# Edits to a minibinder against a DUF5615 domain-containing protein

The target was a bacterial DUF5615 domain-containing protein, possibly a single domain of it: MRRVLLDESLPRRLGGVLSGLEVVTVNEAGWSGTKNGELLRLASEHFDVFLTGDKNLPHQQNLRKISLGVVVVGGYSTKLEDLLPLVPRIREGIERVSGGELIIVEPE

The starting minibinder was: MLSPEERRRKRERFRRELREFIETIEAFLEKYGGGPPPETLRIFLEFVRAEAAYLRREYAEVL

In silico complex, binder last:
């Protein structure tokens, strides 16, 4: 069972439709306001996957050096109703991503 | 046991989160009208179930 850290750029309610996964928000982890570099270091110690809507994060951070897999949810909106159709592909990305790897999930 | 101030803040959070829940439902209904794809509808119903359970659990003391 993979442990997933849900970034603040995505609605917390997305965690509720990822049943069967252990999803923890950044706020629930006690890491609200932590900058991306430090957040990724903390997450790599406690989680398998970082789920984010921040499309700039892969350009800002060296993901290859950490054990954390990253799934970036793309598209024009992070509103829950726009993300719901992506949930099956988000789940697949979370299950498939390896440490140091990046998967991008976008609307078709 | 919540202090009076803590209870007031929790009721305020509950009202905000309930409003957000309602708004999400309304947005879904507007986006899909009467015809969401079956898989999307199933996921939406799972969301409704999960959020209702969360609100009942998290805000039990102020309900």

All structures and effects on binding described here were computed by a predictive model, and none was measured in a laboratory.

1. Two edits were made to the starting binder, which served as the template, or best design so far: Phe44 to Lys and Tyr54 to Gln. Both lay on the second helix, where Phe44 touched target Leu84 and Tyr54 touched target Arg12. The predicted outcome for binding was a steep decline. The variant could not be reliably placed on the target. A charge beside leucine and the loss of a ring against arginine may both have contributed.

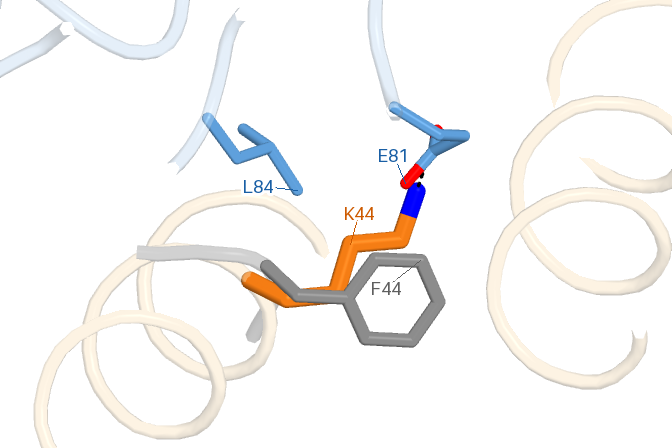
Phe44 to Lys near target Glu81 and Leu84, with the old side chain in gray, the new one in orange and target residues in blue. The close-ups each come from a single predicted structure, whose polar contacts are dashed; the text goes by what most predictions agree on, which may be fewer bonds.

2. Binder Glu20, which formed a salt bridge from the first helix to target Arg13, became Asp. The takeaway was that predicted binding deteriorated. Asp20 only grazed the arginine. It kept the negative charge but was one methylene shorter, so reach probably mattered.

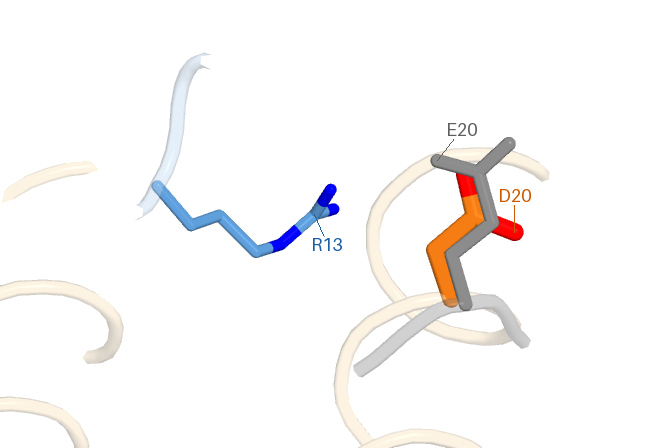
Glu20 to Asp beside target Arg13.

3. The edit Glu51 to Val replaced a second-helix residue that paired with target Arg12 and Arg13 and also lay against the latter. Seemingly, the variant's predicted affinity was far lower than the template's. No dependable binding arrangement emerged, probably because a short, nonpolar side chain could balance neither arginine's charge.

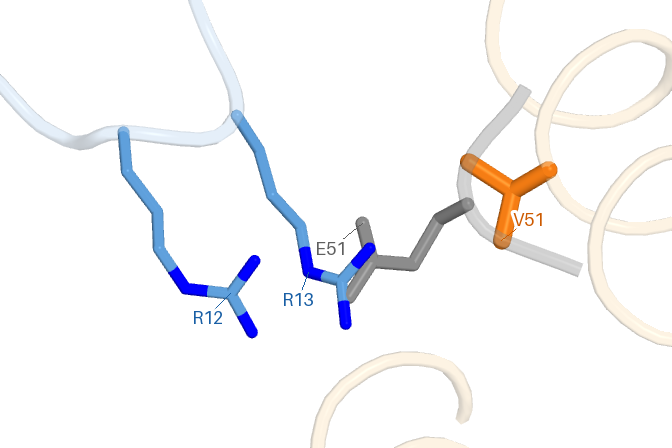
Glu51 to Val beside target Arg12 and Arg13.

4. Two edits were made to the binder's first helix: Phe21 to Val and Phe28 to Tyr. Phe21 had no consistent target contact, while Phe28 rested on target Glu81 and Leu84. The computed outcome was a large decline in binding, and the binder's position became uncertain. Valine may have weakened the binder's own packing, or the tyrosine hydroxyl may have suited the leucine poorly.

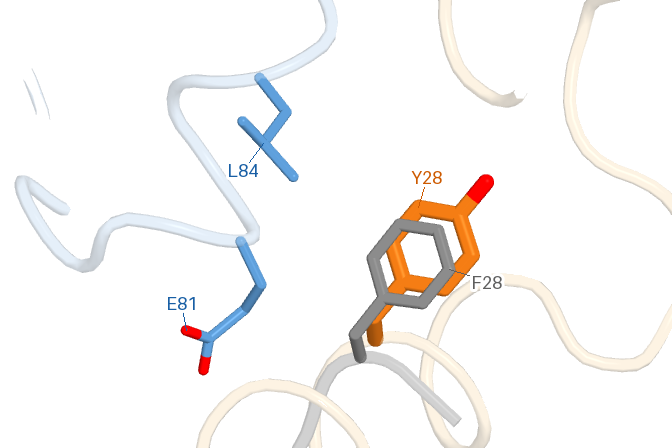
Phe28 to Tyr near target Glu81 and Leu84.

5. The edit Glu46 to Thr altered a second-helix residue that brushed target Gly16, Val17 and Ser19. The takeaway was that modelled binding held about steady, and the template was retained. Thr46 still lightly touched Gly16 and Val17, suggesting that this marginal contact did not depend on a charge.

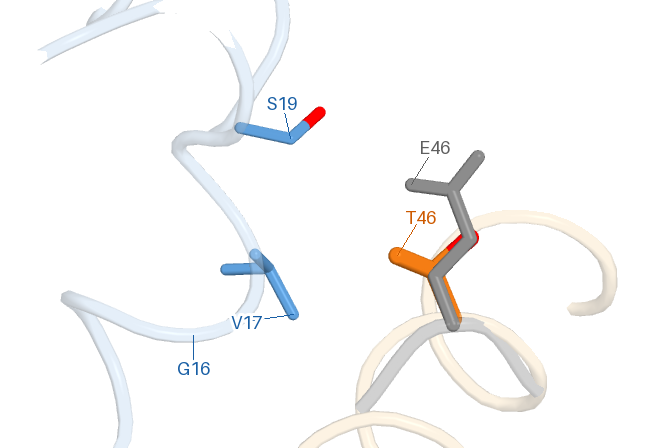
Glu46 to Thr near target Gly16, Val17 and Ser19.

6. One helical turn along, binder Ala50, which sat against target Gly16, became Thr. The variant's predicted affinity appeared about the same as the template's, and the edit was not kept. Thr50 made only glancing contact with the glycine, so its extra bulk apparently added nothing useful.

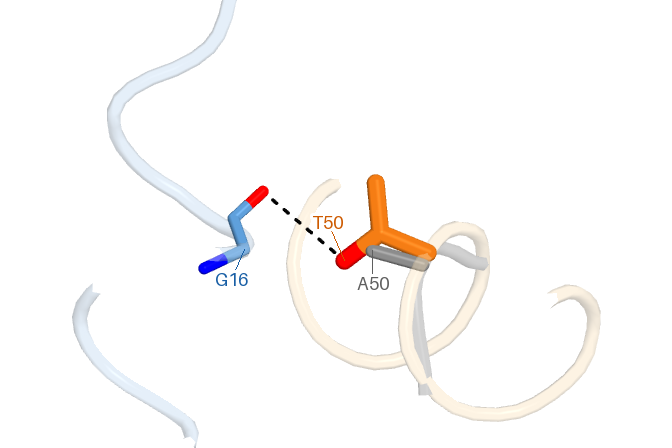
Ala50 to Thr beside target Gly16.

7. One edit was made to the binder: Glu20 to Trp, again replacing a salt-bridge partner of target Arg13. The predicted outcome was a sharp decline in binding, with no trustworthy placement of the binder. Tryptophan can stack against arginine, but this result and the earlier Asp variant suggested that the position favored both negative charge and sufficient length.

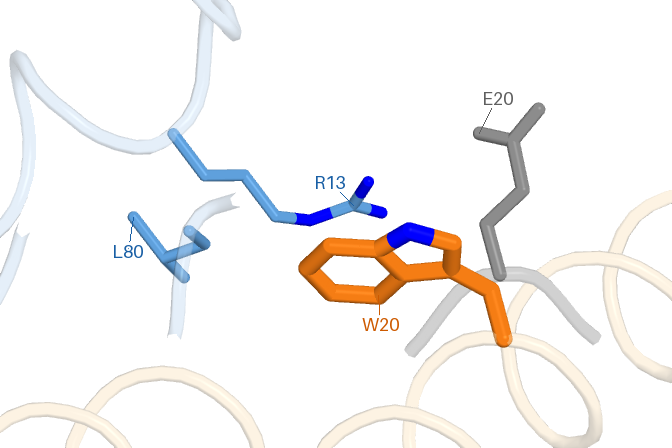
Glu20 to Trp near target Arg13 and Leu80.

8. Glu20 to Tyr was combined with Ile43 to Phe. Glu20 had paired with target Arg13, while Ile43, on the second helix, had nestled among target Val17, Leu84, Val87 and Pro88. The takeaway was that predicted binding deteriorated severely. The model found no convincing complex. Tyrosine removed a charge and phenylalanine may have crowded the hydrophobic patch, though the two effects could not be separated.

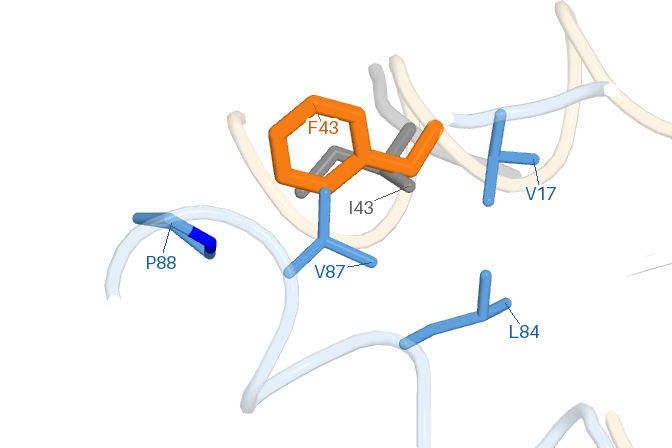
Ile43 to Phe among target Val17, Leu84, Val87 and Pro88.

9. Leu18 to Phe, in the binder's first helix, accompanied Gly34 to Arg, in its loop. Neither original residue touched the target consistently. Seemingly, computed affinity was much the same as that of the template, which stayed in place. The new residues also lacked lasting target contacts, a likely reason for the small effect.

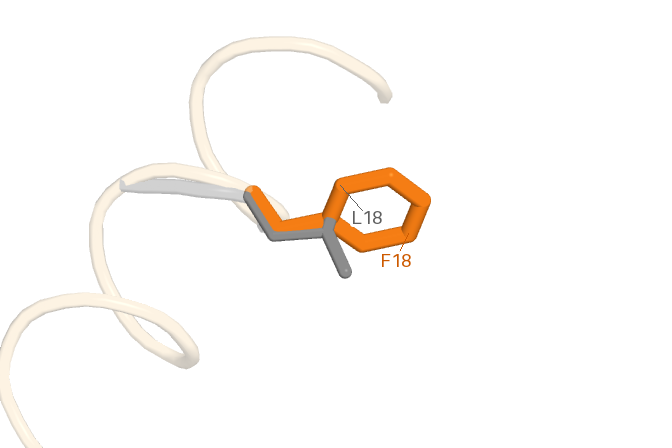
Leu18 to Phe, with no target residue close enough to be drawn.

10. Two edits were made to the binder: Glu30 to Arg and Ile43 to Val. Glu30, on the first helix, had no regular target partner, whereas Ile43 met target Val17, Leu84, Val87 and Pro88. The predicted outcome for binding was an improvement, and both edits entered the template. Val43 kept all four contacts, and Arg30 gained none. Binder Thr40 now touched target Pro85, while binder Phe28 lost contact with target Glu81. The smaller valine may have let the second helix settle more comfortably, although an indirect effect of Arg30 remained possible.

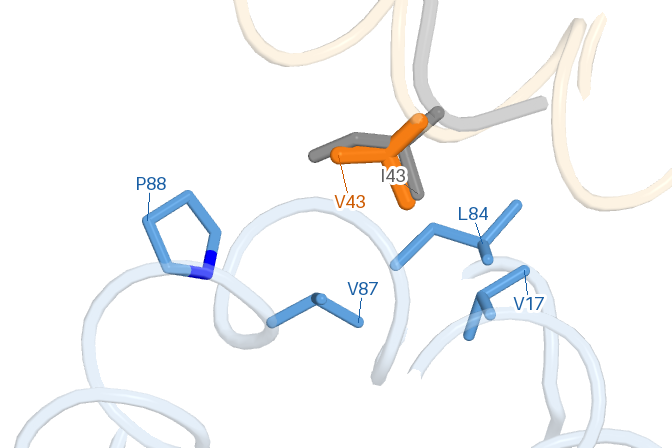
Ile43 to Val among target Val17, Leu84, Val87 and Pro88.

11. Ala27 to Arg was paired with Tyr54 to Asp. Ala27, on the first helix, had touched target Glu81, and Tyr54 had lain against target Arg12. The takeaway was that modelled binding deteriorated greatly. Arg27 kept its contact and added a salt bridge to Glu81, but Asp54 had no stable hold on the target. Binder Glu46 and Ala50 lost their packing against target Val17 and Gly16, respectively, and binder Glu51 lost its bridge to Arg12. Removing the tyrosine may have loosened this stretch of the second helix by more than one new ion pair could repay.

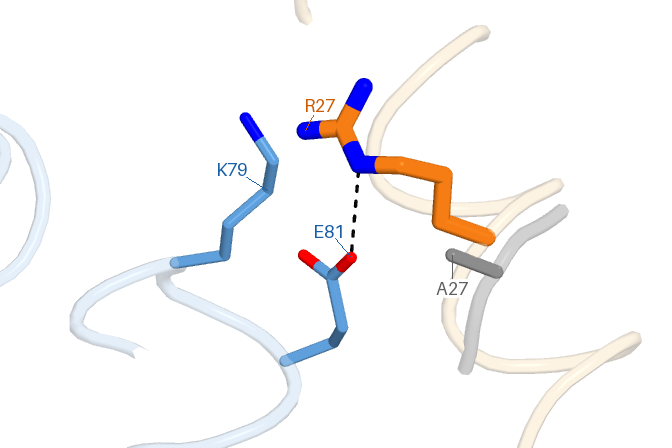
Ala27 to Arg near target Lys79 and Glu81.

12. Phe28 to Ala came with Glu51 to Gln. In the template, Phe28 rested on target Leu84, and Glu51 bridged target Arg12 and Arg13. The variant's predicted affinity appeared far lower than the template's, and its binding position was unresolved. Alanine removed a broad nonpolar surface, while glutamine kept the size of glutamate without its charge. Either loss could have been responsible, and the latter fitted the earlier Val51 result.

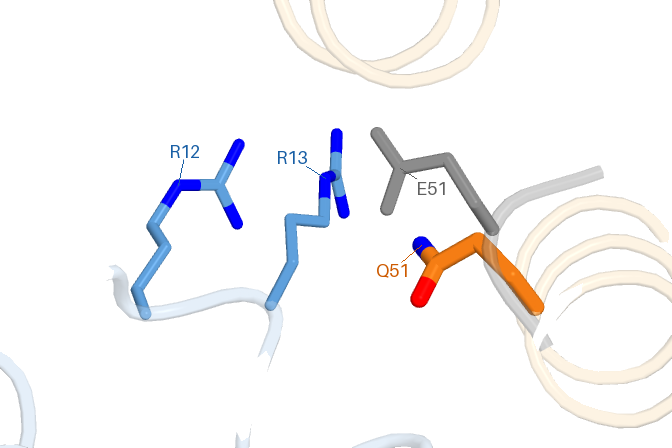
Glu51 to Gln beside target Arg12 and Arg13.

13. Two edits were made to the binder: Glu17 to Arg and Val43 to Arg. Glu17, on the first helix, had formed a salt bridge with target Arg12, and Val43 had occupied the target's hydrophobic patch. The computed outcome was a large decline in binding, with no reliable bound structure. Plausible causes were repulsion between binder Arg17 and target Arg12, and a long, charged side chain forced among nonpolar ones.

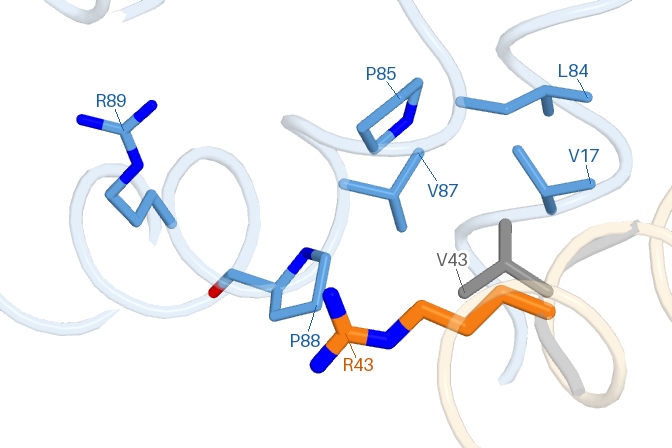
Val43 to Arg, with the variant laid onto the template's pose, near target Val17, Leu84, Pro85, Val87, Pro88 and Arg89.

14. Phe28 to Ile accompanied Phe47 to Asp. Phe28 had touched target Leu84, while Phe47, on the second helix, had covered target Arg13, Val17 and Leu80. The takeaway was that predicted binding held roughly steady, and neither edit was kept. Ile28 contacted target Glu81 and Leu84, and Asp47 formed a salt bridge with Arg13 while still touching Val17. Binder Thr24 left Leu80 to lie against Arg13 and hydrogen-bond with it, and binder Glu20 lost its bridge to that arginine. The gains and losses apparently cancelled.

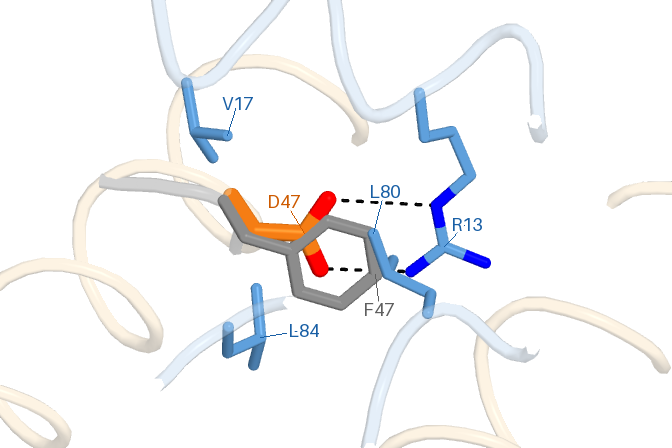
Phe47 to Asp near target Arg13, Val17, Leu80 and Leu84.

15. The binder's own Arg13, a first-helix residue without steady target contact, became Glu, and Phe47, which touched target Arg13, Val17 and Leu80, became Leu. Seemingly, the variant's predicted affinity was higher than the template's, and both edits were carried forward. Leu47 retained those three contacts and added target Leu84. Binder Glu17 gained a salt bridge to target Arg13, and binder Lys31 settled against target Glu81. Leucine may have fitted the surface better than a flat ring. Glu13 stayed off the interface, but its charge could have helped attract the target's arginines from a distance.

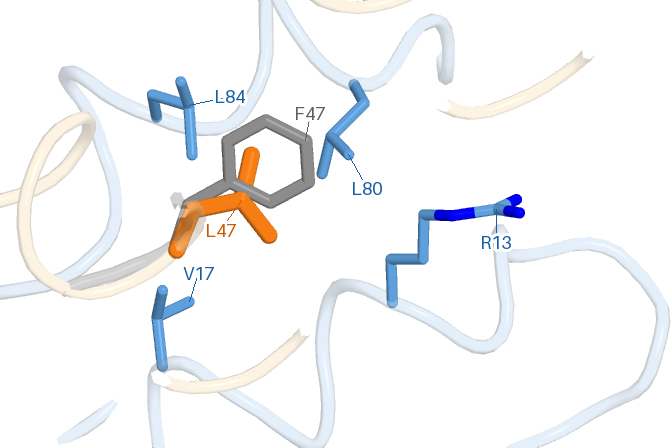
Phe47 to Leu near target Arg13, Val17, Leu80 and Leu84.

16. Two edits were made to the binder's first helix: Thr24 to Tyr and Ala27 to Tyr. The original residues touched target Leu80 and Glu81, respectively. The predicted outcome for binding was a decline. Tyr24 contacted both target residues, Tyr27 met Glu81, and binder Phe21 reached target Arg13. However, binder Lys31 and Thr40 lost their packing against target Glu81 and Pro85, respectively. The added bulk may have shifted the binder off those contacts.

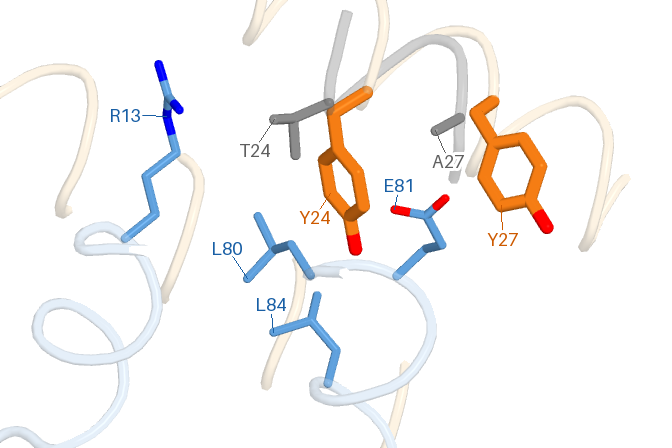
Thr24 to Tyr and Ala27 to Tyr near target Arg13, Leu80, Glu81 and Leu84.

17. The edit Gly33 to Pro altered a residue in the binder's loop that had no persistent target contact. The takeaway was that predicted binding improved, and the variant became the template. Pro33 also stayed off the interface, while binder Phe21 gained contact with target Arg13. Contacts at the edited site did not explain the gain, but proline restricts the backbone and may have steadied the link between the helices.

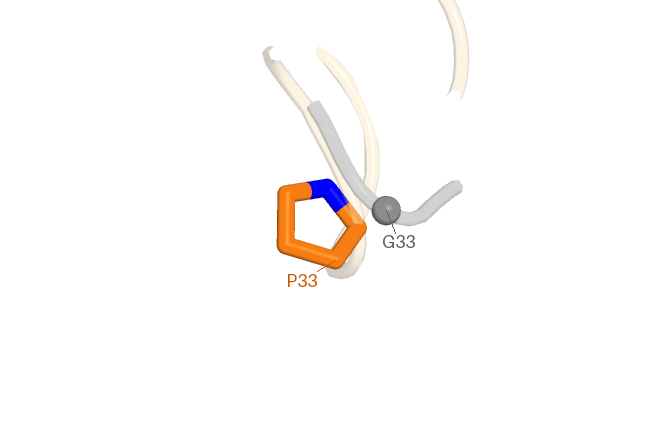
Gly33 to Pro, with no target residue close enough to be drawn.

The best design came from trial 17 and was predicted to bind far better than the starting minibinder. It carried Arg13 to Glu, Glu30 to Arg, Gly33 to Pro, Ile43 to Val and Phe47 to Leu.

Its sequence was: MLSPEERRRKREEFRRELREFIETIEAFLRKYPGGPPPETLRVFLELVRAEAAYLRREYAEVL

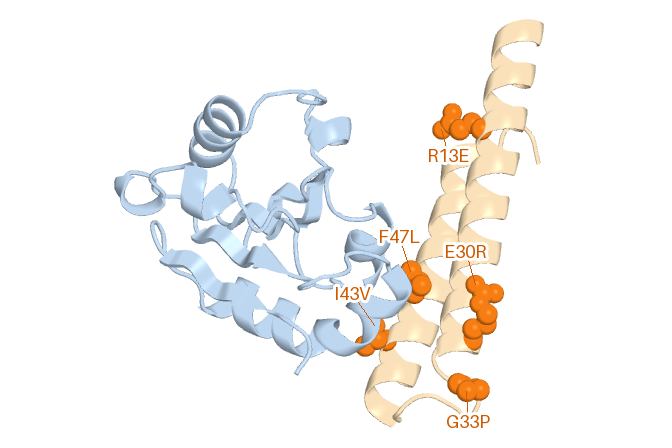
The whole final complex, with the target in pale blue, the binder in pale orange and side chains that differ from the start as orange spheres.

The predictions favored a binder that met target Arg12 and Arg13 with long acidic side chains, supplied by Glu17, Glu20 and Glu51, and laid the ring of Tyr54 against Arg12. Single edits gave the clearest evidence for Glu20 and Glu51. Against the target's nonpolar surface around Val17, Leu80, Leu84 and Val87, the favored design placed the moderately sized aliphatic residues Val43 and Leu47, flanked by Phe28 and Phe44. It also kept compact residues at binder positions 24 and 27 and had proline at loop position 33.

The predictions argued against shortening Glu20 or removing the charge of Glu20 or Glu51. Paired edits gave less certain warnings against a positive charge at binder positions 17 and 44, a bulky or charged residue at 43, large residues at 24 and 27, Ala or Tyr at 28, and loss of the ring at 54. A new salt bridge brought no predicted gain when established contacts were lost alongside it.